# Redesigning a minibinder against a ToxN/AbiQ toxin

Our target is a type III toxin-antitoxin system ToxN/AbiQ family toxin from Bacillota.

Here is its sequence: MTLQYEQELYTLTSDFYKDYPHNRFPEILKPSGNRTYNCIVVEYKDYFICVPFRSQMKHRNGYHFRNTSRSRRSLSGLDYSKMVIIQNSARYLSTSHVLIDKDEYIEAMSQSKRIISEITRYLDDYINHNQHHITLNKQKYQKRYAYSTLKYFHDILQIL

And here is our starting minibinder: MSAIEKLIEEQLDGVFDDEQDKEFFLEFVREYGFTEEDLKNVFDDKEKLINFMKKVVALMSEDEDADEEDIIFILRVLVNIYKEVQAEKAAQ

Predicted structure:
């Protein structure tokens, strides 16, 4: 079975932020002003991986857009380190008020095989390392996960 | 706090959106042995930036663990930092 994005782009709902308030979950990207957490969503195992669009990522834990208007001026892309893991899509996801540049959507769709592979590898390496199925190099692990949101989802990810 | 970390806080304030971006740049600097003196005023003008970028390409090209995509990415980061520094100066 080939993994695919959910067909539409999403934002995280106010109910998500009620259950994951910023004061307890500071790495989870917080809406600011009219900005929302705009994301692609991949159904994977028994949960959904939500990966946000960002305008600036000066790190390699993501996919940087290459053929968009904004990527000529900034390091825009999809930030894997800020992914969130949910099970209740009806409560936490909405298609309302999603504001993403058309050319970014087109590139995300055209590169979906690469992006999905990178997303699932980012997640699976984290899970397998923390379940002691593999041992990642300590310095590499810190580079990938020290600022990651994944620590907040251990119960869903079945990490102890 | 290292001398390089102090330089970044003084000269590149507001350039890094979060600690992850800042740490990426610091790790790059440490990995290739750049000193505070190497980085001082690099983002002040285009010729200093170009000279530094040439050093980066030379060092990373000799590194067996760095490929062309790694080099291109770091050059993009350096250009982006330069643009943000110049934009801040123009706004003053």
């Amino acid at each position: 079975m080939t993994l695919q994005y959910e067909q539409e782009l999403y934002t995280l709902t106010s109910d998500f932020y009620k259950d994951y308030p910023h004061n307890r979950f500071p790495e989870i990207l917080k809406p600011s002003g009219n900005r929302t957490y705009n994301c692609i969503v991949v159904e994977y195992k028994d949960y959904f991986i939500c990966v946000p669009f960002r305008s600036q990522m000066k790190h390699r834990n993501g996919y940087h857009f290459r053929n968009t208007s904004r990527s000529r001026r900034s390091l825009s892309g999809l930030d894997y380190s800020k992914m969130v893991i949910i099970q209740n899509s009806a409560r936490y996801l909405s298609t309302s008020h999603v504001l993403i540049d058309k050319d970014e959507y087109i590139e995300a769709m055209s590169q979906s095989k690469r992006i999905i592979s990178e997303i699932t590898r980012y997640l699976d390496d984290y899970i397998n390392h923390n379940q002691h199925h593999i041992t990642l190099n300590k310095q590499k692990y810190q580079k990938r996960y020290a600022y990651s949101t994944l620590k907040y989802f251990h119960d869903i990810l079945q990490i102890l | 706090m290292s001398a390089i970390e102090k330089l970044i806080e003084e000269q590149l304030d507001g350039v890094f959106d979060d600690e992850q971006d800042k740490e990426f740049f610091l790790e790059f600097v440490r990995e290739y042995g750049f000193t505070e003196e190497d980085l001082k005023n690099v983002f002040d003008d285009k010729e200093k930036l170009i000279n530094f970028m040439k050093k980066v390409v030379a060092l990373m090209s000799e590194d067996e663990d760095a490929d062309e995509e790694d080099i291109i990415f770091i050059l993009r980061v350096l250009v982006n930092i330069y643009k943000e520094v110049q934009a801040e100066k123009a706004a003053q």

Every structure and every effect we discuss comes from a computer prediction, not a measurement.

## 1. E23I and F73L

We begin with E23I and F73L. The binder's E23 rests against target Y147, and its F73 against target H59, R60 and H64. Should these mutations be made, predicted recognition deteriorates sharply, so the starting design remains our best so far, the incumbent. The variant has no reliable placement. Perhaps leucine cannot replace a broad ring among histidines, though either mutation could be responsible.

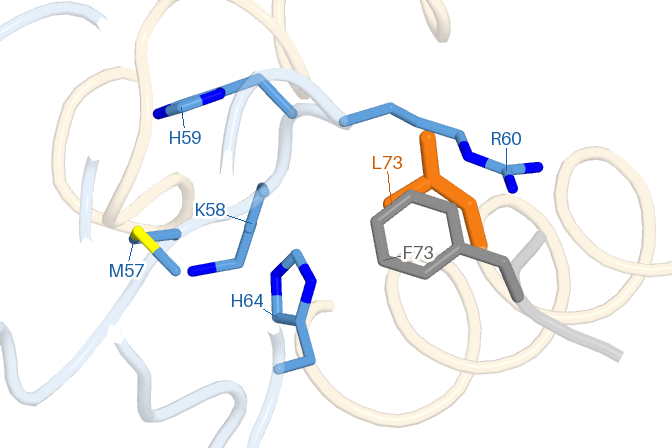
F73L overlaid on the earlier pose, with the old side chain gray, the new one orange, and target residues including H59, R60 and H64 blue. Only one of the repeated predictions is pictured each time, with dashes for its possible hydrogen bonds; some don't hold up in repeat predictions, and the text doesn't count them.

## 2. D21L and V77D

The binder's D21 lies against target K58 and hydrogen-bonds to its backbone, while V77 grazes target K58 and L75. With D21L and V77D, predicted binding weakens greatly. No convincing complex forms. Leucine cannot make that hydrogen bond, and aspartate may dislike valine's surroundings.

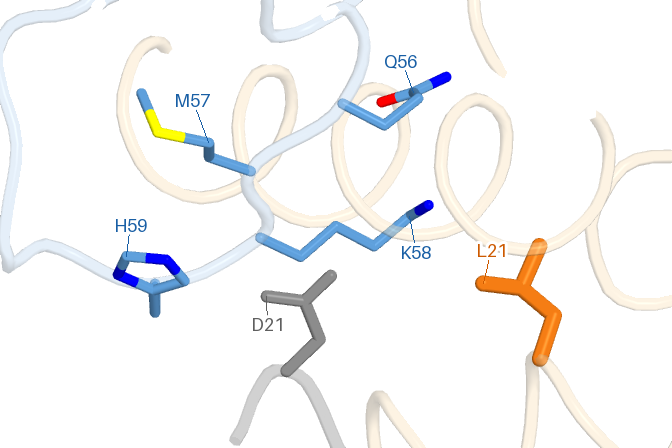
D21L overlaid on the earlier pose, near target Q56, K58 and H59.

## 3. F16M, E69A and D70M

On the binder, F16 leans on target K58, E69 skims target R60, and D70 forms a salt bridge with that arginine. If we apply F16M, E69A and D70M, computed binding goes far down. The docking becomes uncertain, plausibly in part because both acids beside R60 are gone.

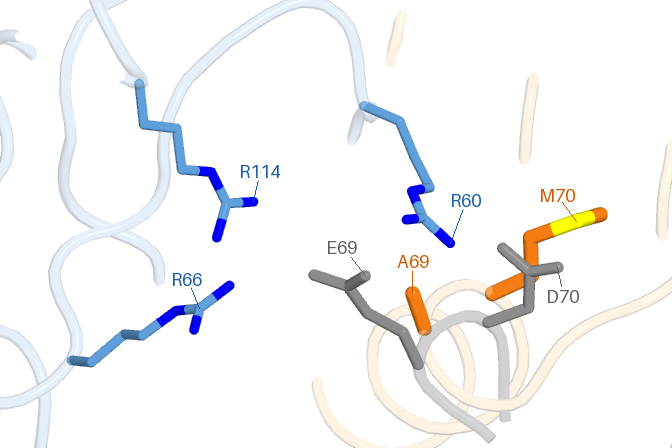
E69A and D70M overlaid on the earlier pose, near target R60.

## 4. N51S and R76A

Binder N51, in helix 3, has no lasting target contact, while R76, in helix 4, lies against target L75. The modeled complex suggests that N51S with R76A tightens binding, and we carry both forward. S51 makes no steady contact either, and A76 only brushes L75. Removing a positive charge near this basic target may help, but we cannot separate the two mutations.

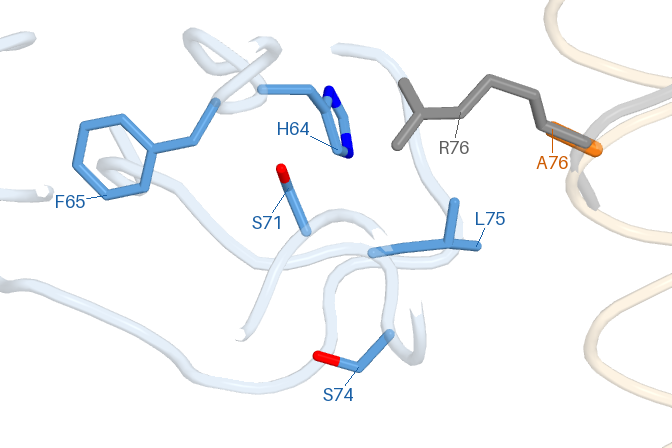
R76A with target H64, S74 and L75.

## 5. E9N, E19Q and Q20M

Binder E9 has no steady partner, and E19 touches target Y147. Binder Q20 sits against target H59 and Y147 and hydrogen-bonds to target N61 and S81. With E9N, E19Q and Q20M, predicted affinity falls steeply, and we keep the incumbent. There is no dependable pose, so the contacts cannot tell us why.

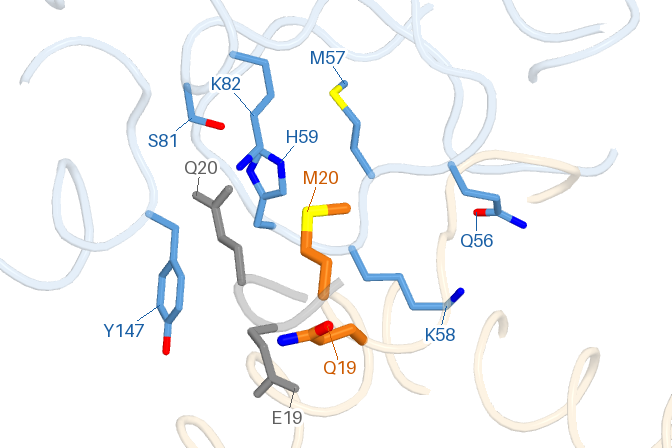
Q20M and E19Q overlaid on the earlier pose, near target H59, S81 and Y147.

## 6. Q20D and F24E

Now take Q20D with F24E. Binder Q20 has those same partners, and F24, one turn along helix 2, meets target K58, H59 and R60. Should we make this pair, recognition is expected to deteriorate badly. The binder finds no clear position. It seems that even on a basic target, acids may be poor substitutes for side chains that provide packing.

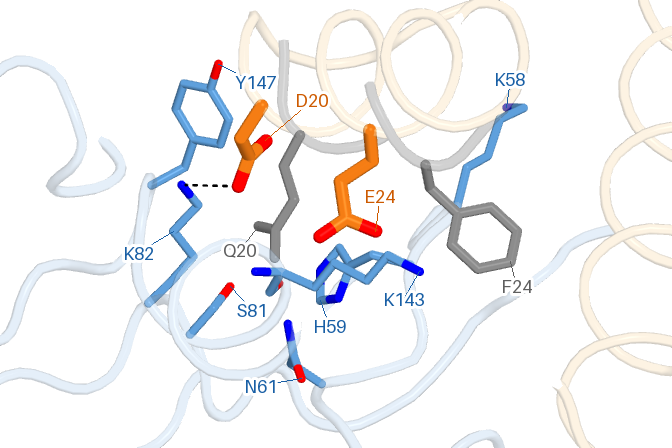
Q20D and F24E with target K58, H59, S81 and Y147.

## 7. Q20M and E69D

Again we change binder Q20, beside target H59 and Y147, along with E69, which in the incumbent forms a salt bridge to target R60. With Q20M and E69D, predicted binding holds about steady, and neither is adopted.

M20 keeps the ring contacts without the hydrogen bonds, the shorter D69 hardly reaches R60, and binder F24 leaves target K58. Meanwhile, binder D18 and D21 gain salt bridges to target K82 and R54, respectively. Gains and losses may cancel.

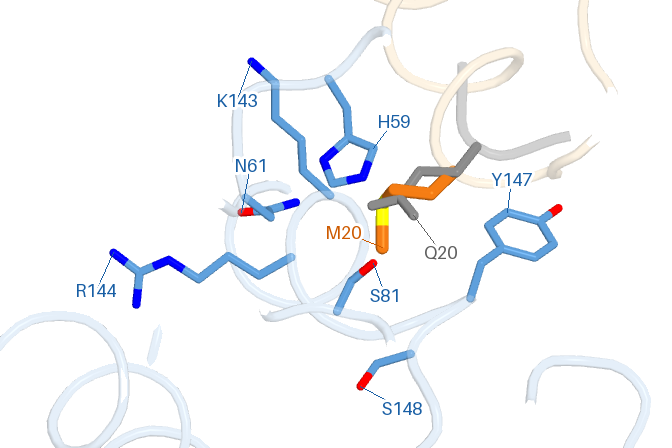
Q20M with target H59, N61, S81 and Y147.

## 8. N80F and K83Q

In helix 4, binder N80 hydrogen-bonds to target Q56 and K58 and touches L75, while binder K83 just reaches target R72. If N80F and K83Q are applied, modeled binding goes down a long way. F80 lies against target R73, S74 and L75, Q83 has no steady partner, and binder F24 loses target K58. The new packing probably fails to repay the lost hydrogen bonds.

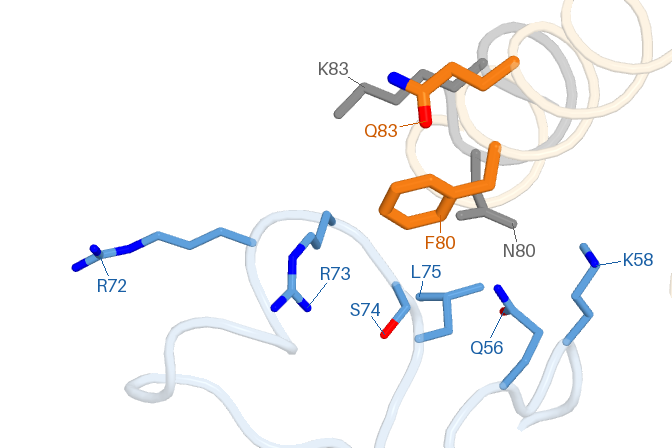
N80F and K83Q with target Q56, K58, R73 and L75.

## 9. V15E and E84N

The binder's loop residue V15 makes a backbone hydrogen bond to target K58. Its E84 forms a salt bridge with that lysine and hydrogen-bonds to target Q56. Modeling suggests that V15E with E84N greatly loosens binding. No trustworthy arrangement emerges. Asparagine, shorter and neutral, cannot keep the salt bridge, although V15E may contribute too.

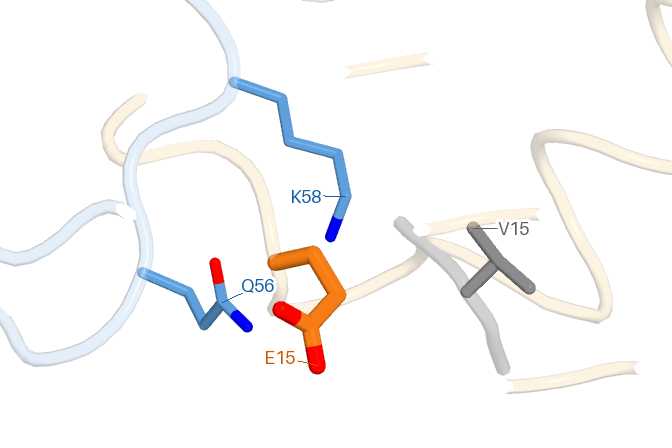
V15E overlaid on the earlier pose, near target Q56 and K58.

## 10. D17L, F73R and E84D

Binder D17 grazes target R54 and Q56, F73 covers target K58, H59, R60 and H64, and E84 holds target Q56 and K58. With D17L, F73R and E84D, computed affinity falls dramatically. The placement is unresolved. Putting arginine beside two positive target residues is one likely problem, and shortening the acid at 84 could be another.

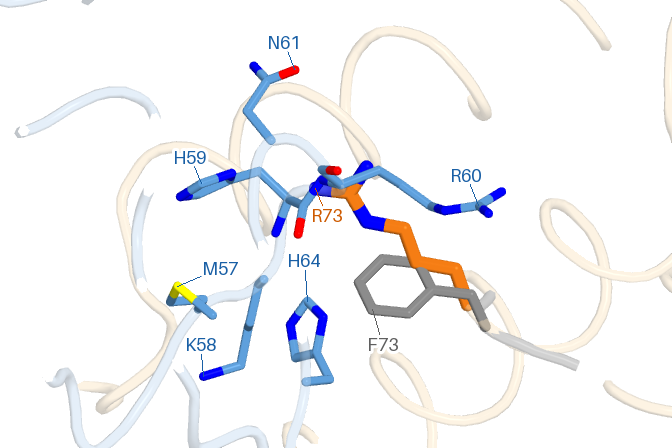
F73R overlaid on the earlier pose, near target K58, H59, R60 and H64.

## 11. Q20M and E27N

Next, Q20M comes with E27N. Binder Q20 contacts target H59, N61, S81 and Y147, and E27 rests on target K143. Should both be made, predicted recognition improves, and this becomes our incumbent.

M20 nestles against H59, S81 and Y147, while N27 still touches K143. Binder D18 switches its salt bridge from target R54 to K82, D21 picks up R54, and E31 pairs with K143, though E84 loses its bond to target Q56. Flexible, nonpolar methionine may suit those rings, but its earlier appearances brought no gain, so the accompanying mutation seems to matter.

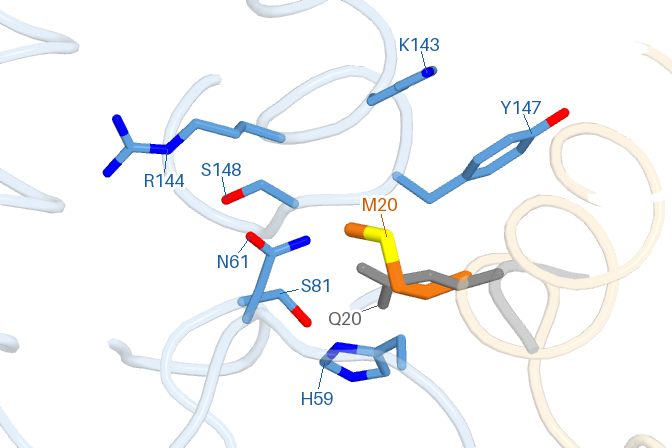
Q20M with target H59, S81, Y147 and S148.

## 12. F24Y and E84Q

Binder F24 now sits against target H59 and R60, and E84 pairs with target K58. With F24Y and E84Q, expected binding is essentially unchanged, so the incumbent stays. Y24 keeps only H59, Q84 trades the salt bridge for a hydrogen bond, and binder V77 settles against K58. These conservative changes apparently preserve enough of the interface here.

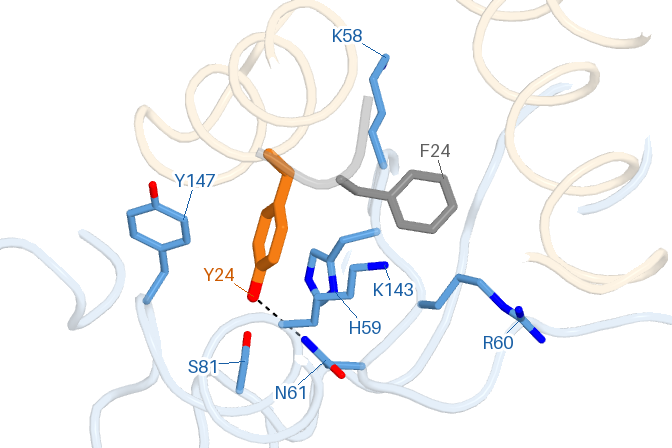
F24Y with target K58, H59 and R60.

## 13. D18L and E31D

Here are two salt bridges: binder D18 to target K82, and binder E31 to target K143. If we apply D18L and E31D, predicted binding drops severely. We get no credible docking. One charge is removed and the other pulled back by a carbon, so both bridges may suffer.

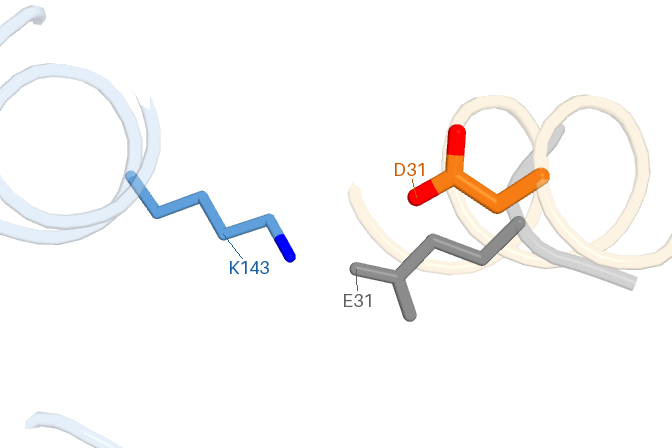
E31D overlaid on the earlier pose, near target K143.

## 14. D21N and E69Q

Binder D21 pairs with target R54 and holds the K58 backbone, while binder E69 pairs with target R60. Modeling suggests that D21N with E69Q binds far more loosely than the incumbent. No pose can be trusted. These amides keep roughly the shape of the acids, which points to lost charge as the cause.

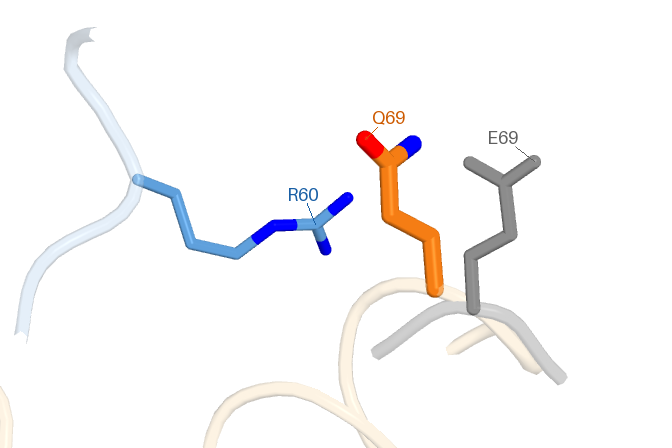
E69Q overlaid on the earlier pose, near target R60.

## 15. V15I, E19Q and F24Y

Binder V15 bonds through its backbone to target K58, E19 touches target Y147, and F24 meets target H59 and R60. With V15I, E19Q and F24Y, predicted affinity rises, and all three join the incumbent. Each new residue keeps the same partners, and binder V77 closes onto K58. A snugger fit is possible, but variant 12 gains that contact too, so the contacts do not fully explain the improvement.

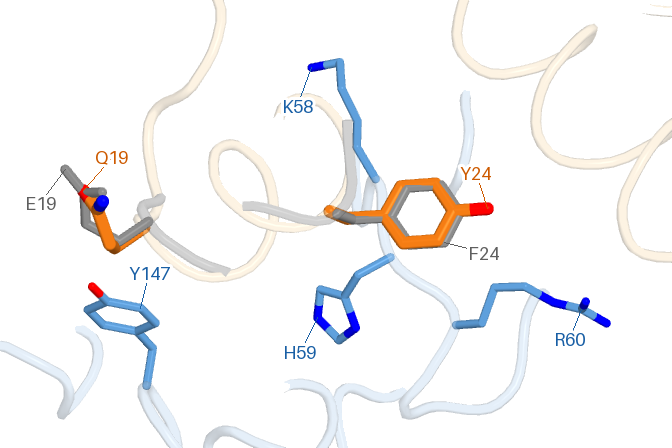
F24Y and E19Q with target H59, R60 and Y147.

## 16. F34L and D70E

Consider F34L and D70E. The binder's loop residue F34 has no regular target contact, and D70 forms a salt bridge to target R60. Should these be made, modeled recognition continues much as before, and we adopt neither. L34 still lacks a partner and E70 keeps the bridge, suggesting that R60 can accommodate either acid at this position.

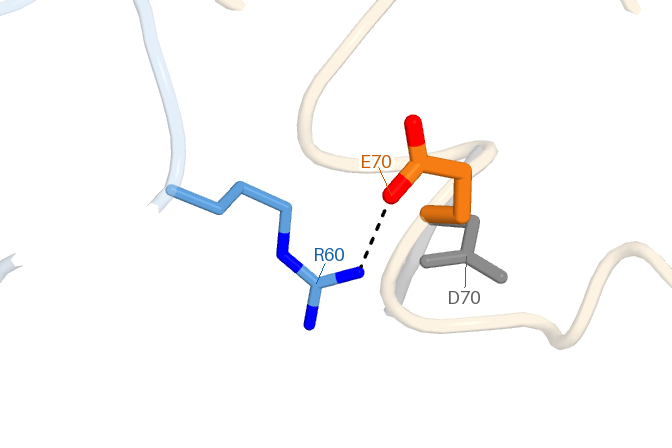
D70E with target R60.

## 17. D45S and E84Q

Binder D45 sits in a loop without a steady target partner, and E84 pairs with target K58. With D45S and E84Q, predicted binding weakens drastically. The complex is poorly defined. Losing two negative charges may reduce attraction to the target, but E84Q is tolerated in variant 12, so we cannot blame it alone.

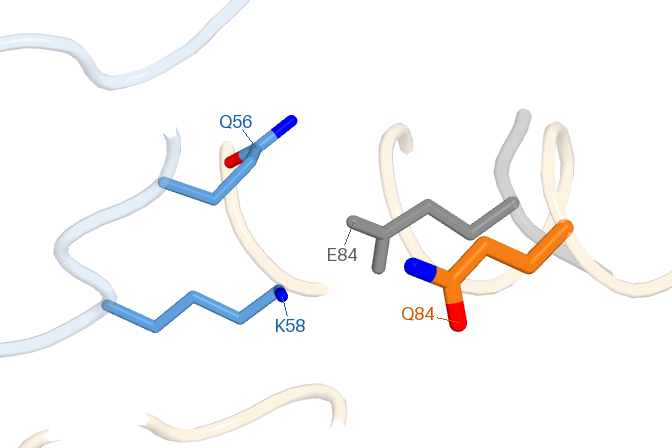
E84Q overlaid on the earlier pose, near target Q56 and K58.

## 18. D70E, K83D and E84Q

Binder D70 and E84 form salt bridges to target R60 and K58, respectively, and binder K83 brushes target R73. If D70E, K83D and E84Q are applied, computed binding goes sharply down. There is no reliable pose to inspect. Since D70E and E84Q are each tolerated elsewhere, suspicion falls on K83D or on the combination.

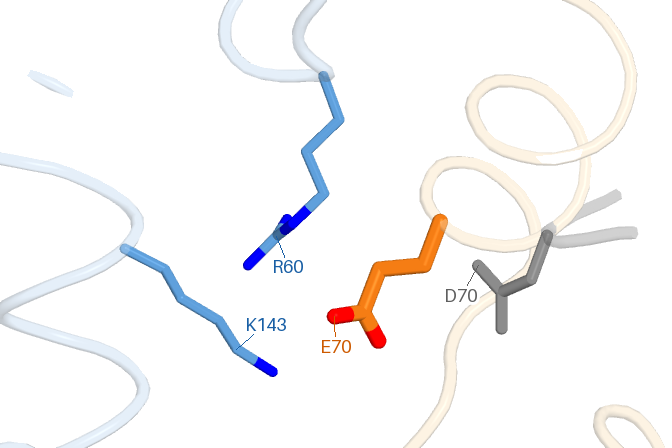
D70E with target R60 and K143.

## What this target wants

Our overall best is variant 15, which carries V15I, E19Q, Q20M, F24Y, E27N, N51S and R76A. It is predicted to bind far better than the start, with a confidently modeled interface.

Here is its sequence: MSAIEKLIEEQLDGIFDDQMDKEYFLNFVREYGFTEEDLKNVFDDKEKLISFMKKVVALMSEDEDADEEDIIFILAVLVNIYKEVQAEKAAQ

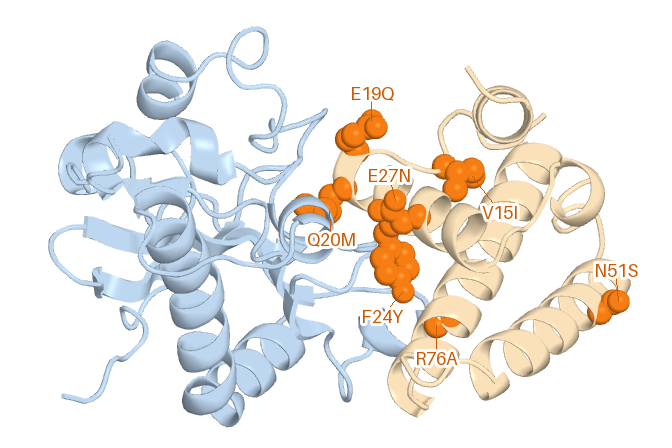
The whole final complex, with the target pale blue, the binder pale orange, and side chains that differ from the start as orange spheres.

So what do the predictions favor? First, they favor enclosing the target's K58–H59–R60 loop. On the binder, that means aromatic rings at 16, 24 and 73, aliphatic side chains at 77 and 81, and a backbone hydrogen bond from 15. Methionine at binder position 20 fits against target H59 and Y147, binder Q19 and E23 also flank that tyrosine, and binder N80 offers a polar partner to target Q56.

Second, they favor acids facing the target's positive charges: binder D17 and D21 for R54, D18 for K82, E31 for K143, E69 and D70 for R60, and E84 for K58. Position 70 can take either acid, while glutamine at 84 is tolerated in only one combination.

Finally, the predictions argue against stripping away those acids, putting charges at packing positions 20, 24 and 73, or placing a bulky ring at 80. Because every variant changes several residues, each of these preferences remains an inference.